# Reading a minibinder's interface with an anti-sigma factor antagonist

We begin with a helical minibinder of 93 residues, which lays its second and third helices against a mostly helical face of its target, an anti-sigma factor antagonist from Chloroflexota.

Target: MNITVAEHVQRTVTIAIKDRFDVVTAPQLKAEVERLLDEGVVDFVIDLAATPFMDSAGMAVLVTLLRRCRMKGGNVKLVWPQAEPVQRTLTLTRFDQVFEILGR

Starting design: MSEEIKKQVEEVRELAKKVADAFVSGDPEGESKLAELFSLARKYAEKSLSVKIAERFARFLTEIALALPNAELDQEVLDEKFDKMFVAGKDSQ

All structures and outcomes here are computed predictions, untested by experiment.

The binder's Leu34, Phe38 and Ala65 cover a hydrophobic patch that includes target Met59, Ala60, Val63 and Phe95. Around it, binder Glu31 forms a salt bridge with target Lys30, while binder Arg42 and Asn70 hydrogen-bond to target Thr89 and Arg70, respectively. Each mutant of the binder is made from, and compared with, the best design so far, called the baseline.

## 1. Glutamate 55 to lysine

Glu55, on helix 3, has no steady contact with the target. Does reversing its charge raise, lower or preserve binding?

It raises predicted binding greatly, and this mutant becomes the baseline. Lys55 has no steady partner either, so the contacts do not explain the gain.

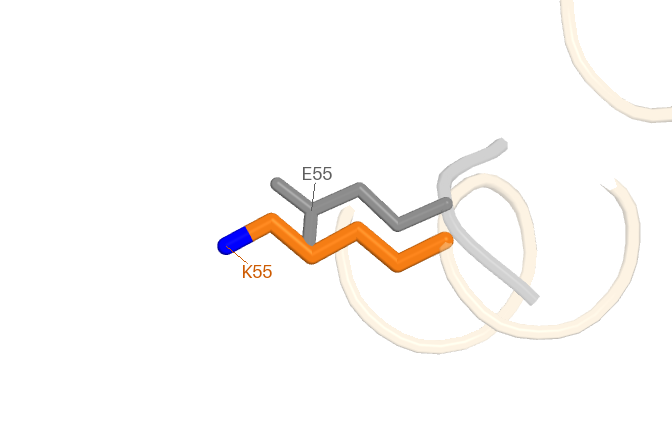
Glutamate 55 to lysine, with the old side chain gray and the new one orange; target residues, otherwise blue, are too distant to draw. Only one of the repeated predictions is pictured each time, with dashes for its possible hydrogen bonds; only those that persist from model to model count as bonds in the text.

## 2. Threonine 62 to serine, proline 69 to alanine

On helix 3, Thr62 hydrogen-bonds to the backbone of target Thr93 and touches Arg94, while Pro69 meets target Val63, Leu66, Arg67 and Arg70. Is this pair affinity-enhancing, affinity-reducing or neutral?

It is predicted to be strongly enhancing, and both mutations join the baseline. Ser62 keeps only target Arg94 and Ala69 only target Leu66, but Glu31 gains a hydrogen bond to target Thr64, and Ala65 reaches target Val63. Removing a proline may let the helix settle better, though neither mutation is tested alone.

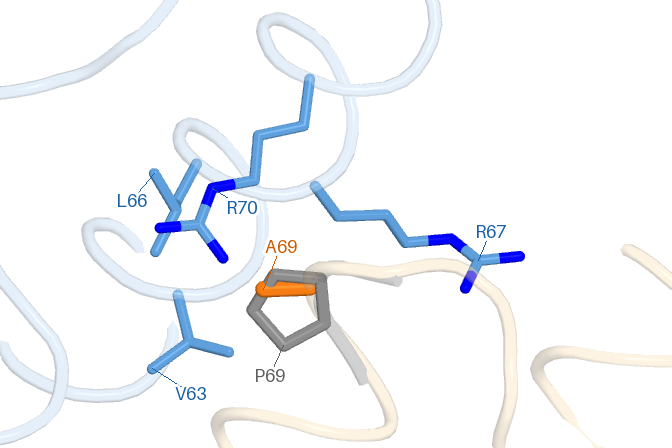
Proline 69 to alanine, beside target Val63, Leu66, Arg67 and Arg70.

## 3. Lysine 52 to glutamate

Lys52, on helix 3, makes no lasting target contact. Can you tell whether binding gets better or worse?

Most likely neither, by the prediction, so the baseline stays. Glu52 also lacks a target partner, which may be why either charge serves.

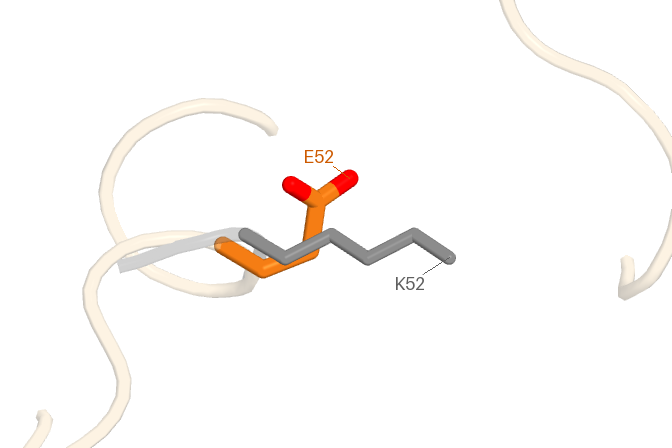
Lysine 52 to glutamate, with no target residue near enough to draw.

## 4. Alanine 35 to tyrosine, alanine 58 to phenylalanine

Ala35, on helix 2, grazes target Ser56, Ala57 and Ala60; Ala58, on helix 3, rests against target Arg94. With aromatic rings at both positions, how well does the binder bind?

It is predicted to bind about as well as before, and neither is kept. Tyr35 contacts target Val23, Ser56 and Ala57, and Phe58 meets target Leu92 and Thr93. Glu31, however, loses its hydrogen bond to target Thr64, perhaps offsetting the added packing.

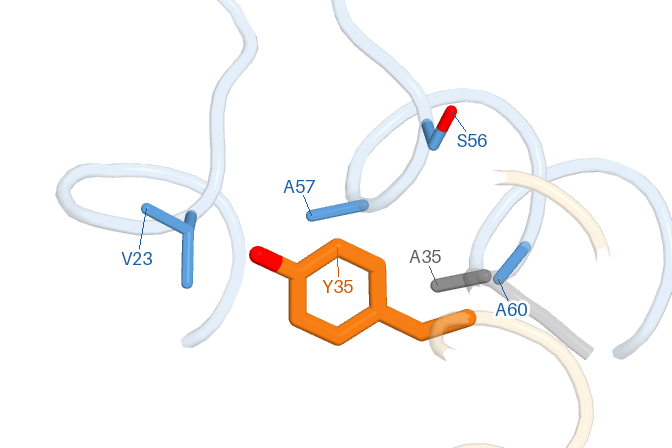
Alanine 35 to tyrosine, near target Val23, Ser56, Ala57 and Ala60.

## 5. Glutamate 31 to histidine, leucine 61 to valine

Glu31, on helix 2, pairs with target Lys30, lies against Ala60 and Val61, and hydrogen-bonds to Thr64. Binder Leu61, on helix 3, touches target Thr93. What happens to binding if both change?

Predicted binding decreases, and the baseline stands. His31 keeps the same neighbours and hydrogen bond but lacks the salt bridge, while Val61 only brushes target Thr93 and Phe95. Either the lost charge or the shorter reach could be responsible.

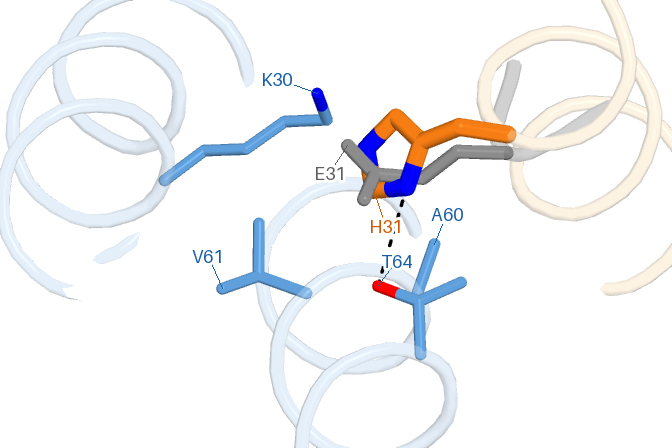
Glutamate 31 to histidine, among target Lys30, Ala60, Val61 and Thr64.

## 6. Methionine 85 to tyrosine

Met85 sits on helix 4, without steady target contact. What affinity change should we expect?

None to speak of is predicted, and methionine stays. Tyr85 likewise remains out of the interface, the likely reason it matters so little.

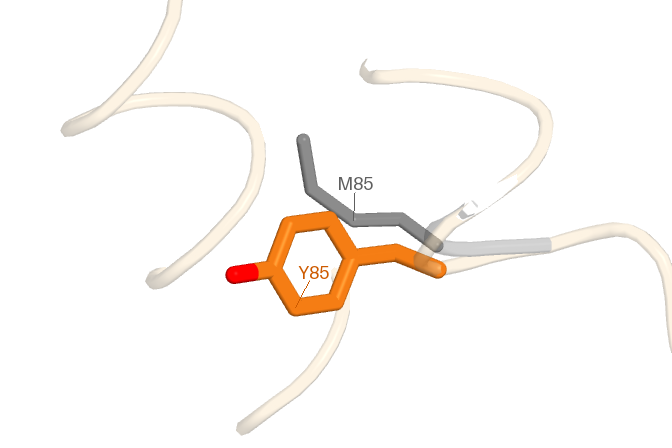
Methionine 85 to tyrosine, with no target residue close enough to show.

## 7. Phenylalanine 23 to alanine, alanine 65 to valine

Phe23, on helix 1, leans on target Arg67; Ala65, on helix 3, fits against target Val63, Phe95 and Val98. Do these mutations raise, lower or preserve binding?

They lower predicted binding and are dropped. Ala23 makes a backbone hydrogen bond to target Arg67, while binder Leu68 loses its own. Val65 keeps target Val63 and Val98 but loses Phe95. The cost may come from the missing ring, or from a branched side chain in a tight space.

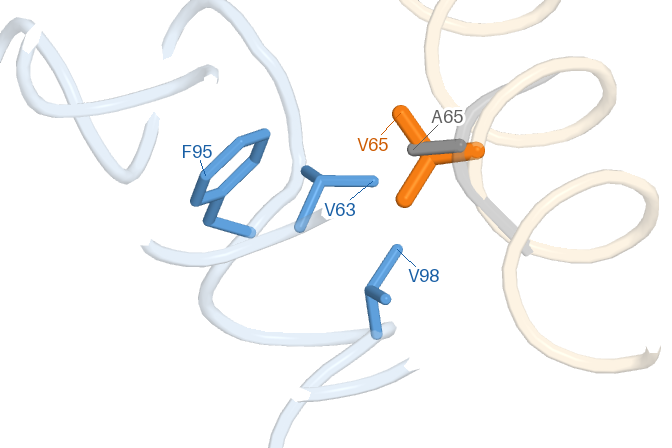
Alanine 65 to valine, beside target Val63, Phe95 and Val98.

## 8. Glutamate 31 to aspartate, alanine 65 to tyrosine

Glu31 spans target Lys30, Ala60, Val61 and Thr64, and Ala65 faces target Val63, Phe95 and Val98. Would you class shortening one and enlarging the other as enhancing, reducing or neutral?

The prediction is sharply affinity-reducing, so the baseline holds. Asp31 retains the salt bridge and hydrogen bond but leaves target Ala60 and Val61. Tyr65 loses target Val63, and Leu61 parts from target Thr93. Lost reach and added bulk may both contribute.

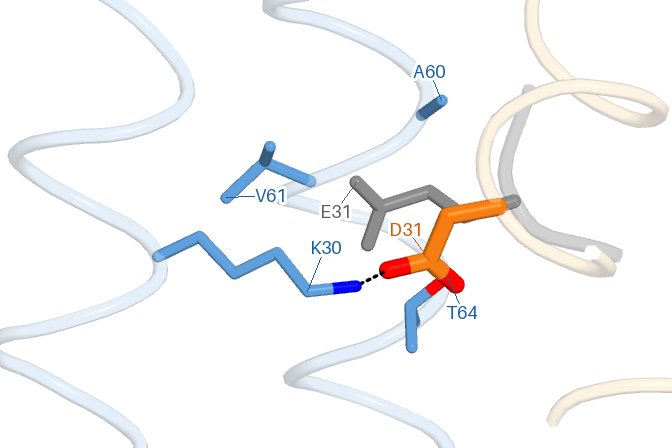
Glutamate 31 to aspartate, with target Lys30, Ala60, Val61 and Thr64.

## 9. Phenylalanine 38 to tyrosine, lysine 55 to glutamate

Phe38, on helix 2, covers target Met59, Ala60, Val63 and Phe95; binder Lys55 has no steady target partner. Does binding get worse or better?

Most likely neither, as modelled, and the baseline is unchanged. Tyr38 trades target Ala60 for Ser56 and Thr93, while binder Glu55 stays out of contact. Leu61 and Ser62 lose target Thr93 and Arg94, respectively. Since Lys55 helps in the first mutant, either tyrosine compensates for its removal or that charge now matters less.

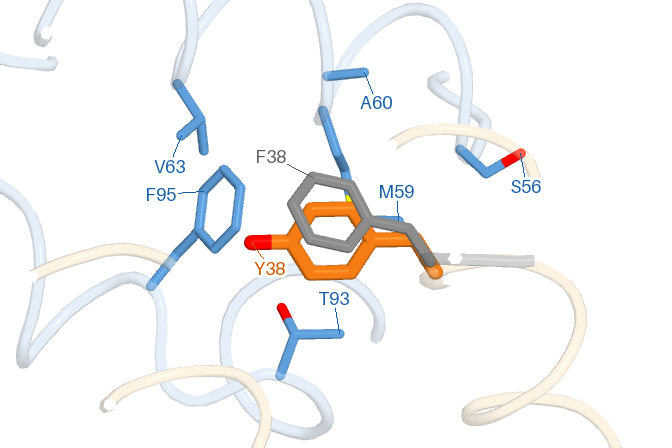
Phenylalanine 38 to tyrosine, among target Ser56, Met59, Ala60, Val63, Thr93 and Phe95.

## 10. Leucine 66 to glycine, lysine 81 to valine

Leu66, on helix 3, skims target Arg70 and Val98; Lys81, on helix 4, makes no regular target contact. How well does the binder bind afterwards?

Computed binding is about the same, and neither mutation is retained. Gly66 just reaches target Val98, and binder Val81 remains unengaged, suggesting that neither position bears much load.

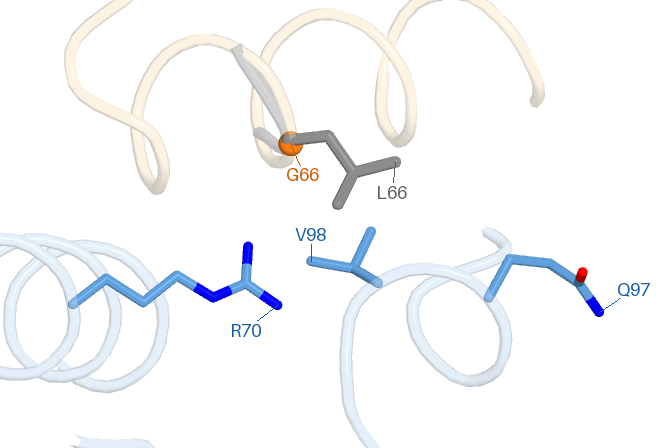
Leucine 66 to glycine, near target Arg70, Gln97 and Val98.

## 11. Leucine 34 to serine, serine 39 to asparagine

On helix 2, Leu34 contacts target Ala60 and Val63, and Ser39 makes a backbone hydrogen bond to target Ser56. Suppose both are replaced: what happens to binding?

Predicted binding stays put, as does the baseline. Ser34 scarcely reaches target Ala60, and Asn39 rests on target Ser56. New contacts, including Glu46 with target Leu92 and Leu61 with target Phe95, may make up for the missing leucine.

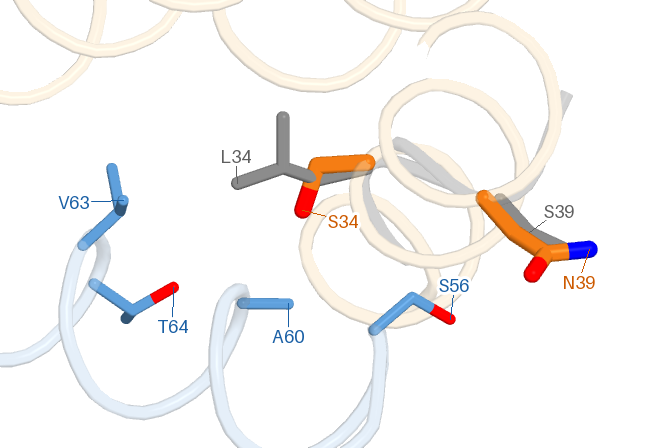
Leucine 34 to serine and serine 39 to asparagine, with target Ser56, Ala60, Val63 and Thr64.

## 12. Alanine 71 to glycine

Ala71, in a loop, lightly touches target Arg67 and Met71. What is the expected change in affinity?

Essentially none is predicted, so alanine remains. Gly71 still grazes target Arg67, and Glu46 picks up target Leu92. The methyl group seems to contribute little.

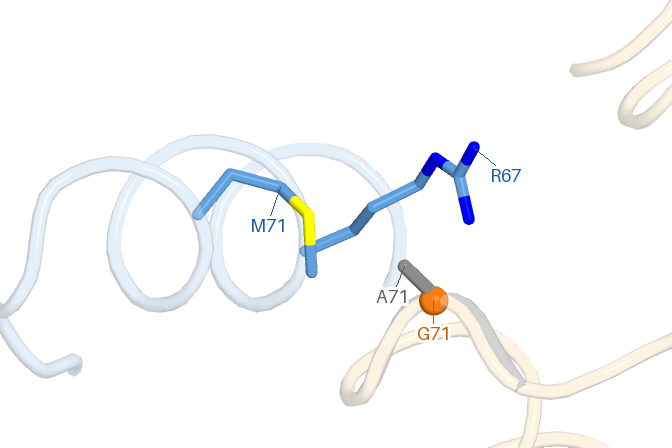
Alanine 71 to glycine, beside target Arg67 and Met71.

## 13. Alanine 35 to lysine, phenylalanine 38 to lysine

Ala35 borders target Ser56, Ala57 and Ala60, while Phe38 lies over target Met59, Ala60, Val63 and Phe95. Do two lysines on helix 2 raise, lower or preserve binding?

They lower predicted binding greatly and are discarded. The binder can no longer be placed reliably, so its new contacts are unknown. Burying a charge against the hydrophobic patch is a plausible cause, though the two mutations cannot be separated.

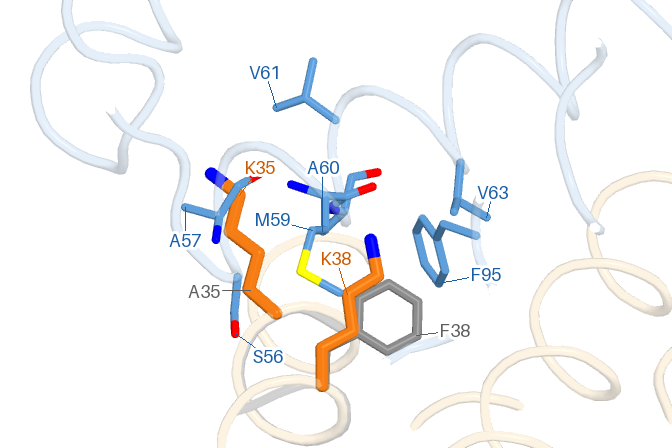
Alanine 35 and phenylalanine 38 to lysine, laid onto the baseline's pose near target Ser56, Met59, Ala60, Val63 and Phe95.

## 14. Phenylalanine 38 to threonine, arginine 59 to glycine

Phe38 covers that same patch, and Arg59, on helix 3, lies against target Arg94. Is shrinking both affinity-enhancing, reducing or neutral?

It is predicted to be enhancing, and both mutations enter the baseline. Thr38 touches target Ser56 and Met59, while Gly59 hardly meets target Arg94. Glu46 gains target Leu92 and Ala58 gains target Thr93, though Ala65 loses target Val98. Relief of repulsion between arginines could explain the gain, as could easier seating around threonine.

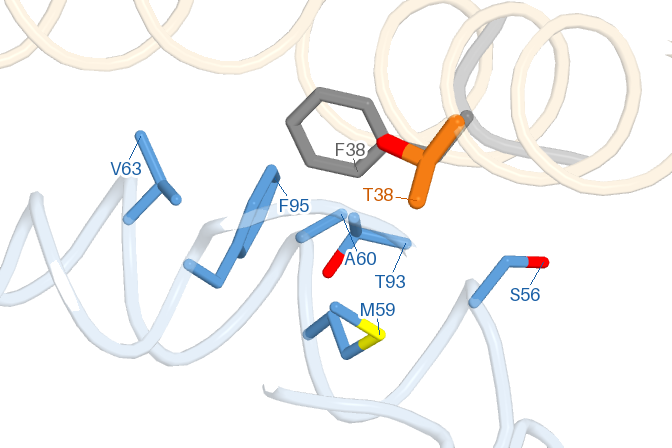
Phenylalanine 38 to threonine, among target Ser56, Met59, Ala60, Val63, Thr93 and Phe95.

## 15. Glutamate 31 to asparagine, glutamate 46 to leucine

On helix 2, Glu31 still engages target Lys30, Ala60, Val61 and Thr64, and Glu46 touches target Leu92. Can you say whether binding gets better or worse?

Worse, according to the prediction, so both glutamates stay. Asn31 keeps the hydrogen bond to target Thr64 but loses the salt bridge and target Val61. Leu46 still meets target Leu92, making position 31 the likelier, though unproven, cause.

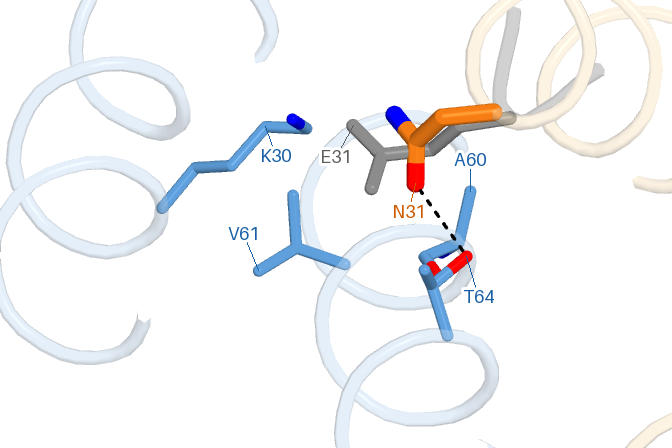
Glutamate 31 to asparagine, with target Lys30, Ala60, Val61 and Thr64.

## 16. Alanine 65 to leucine

Ala65 now nestles against target Val63 and Phe95. After this single mutation, how well does the binder bind?

It is predicted to bind far less well, and alanine is retained. Leu65 reaches target Ala60 as well, but the binder shifts. Its Glu31 loses target Ala60, Val61 and the Thr64 hydrogen bond, pairing with target Arg68 close to the like charge of target Glu34. As with valine and tyrosine, there appears to be too little room.

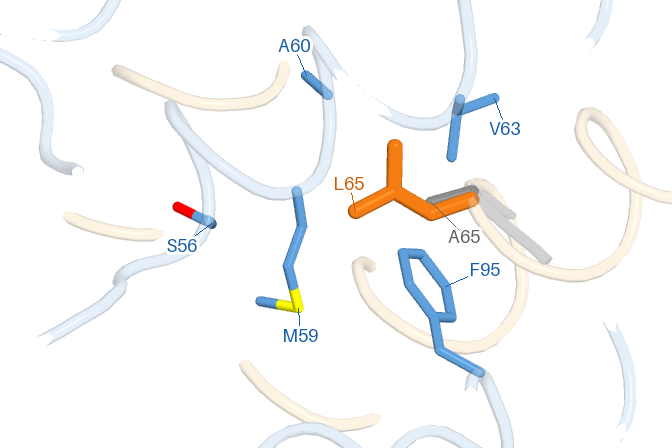
Alanine 65 to leucine, with the old binder laid onto the new pose, beside target Ser56, Met59, Ala60, Val63 and Phe95.

## 17. Leucine 61 to arginine

Leu61, on helix 3, sits against target Thr93 and Phe95. What change in affinity do you expect?

A large decrease is predicted, and the baseline stands. No dependable binding arrangement emerges from which to read contacts. A long, charged side chain probably suits this largely nonpolar spot poorly.

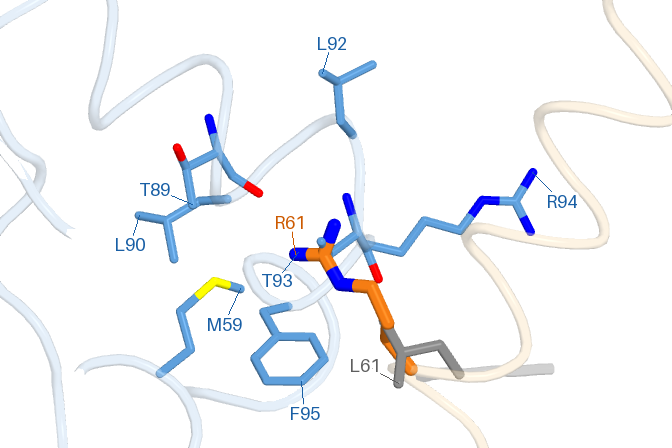
Leucine 61 to arginine, laid onto the baseline's pose near target Met59, Leu92, Thr93, Arg94 and Phe95.

## What the target wants from a binder

The best design is mutant 14: MSEEIKKQVEEVRELAKKVADAFVSGDPEGESKLAELTSLARKYAEKSLSVKIAKRFAGFLSEIALALANAELDQEVLDEKFDKMFVAGKDSQ

It carries Thr38, Lys55, Gly59, Ser62 and Ala69, has a confidently modelled interface, and is predicted to bind far better than the starting design.

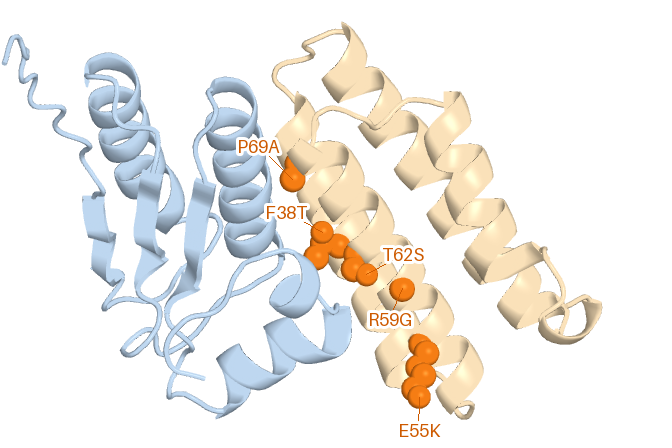
The final complex, with the target pale blue, the binder pale orange and side chains that differ from the start as orange spheres.

The predictions most clearly favor a small alanine at binder position 65, against target Val63 and Phe95, and a hydrophobic leucine at 61, against target Thr93 and Phe95. They also favor glutamate at 31, with the charge for target Lys30 and the length for target Ala60 and Val61, although every replacement there comes with a second mutation.

Serine 62 with alanine 69, and threonine 38 with glycine 59, are favored as pairs, so the hydrophobic patch does not demand an aromatic ring at 38. Lysine at 55 is favored, at least in the starting design, for reasons the contacts leave open. Positions 52, 66, 71, 81 and 85 appear tolerant of the changes tried. Above all, the predictions argue against bulk at 65 and against positive charge facing the hydrophobic patch, whether arginine at 61 or lysines at 35 and 38 together.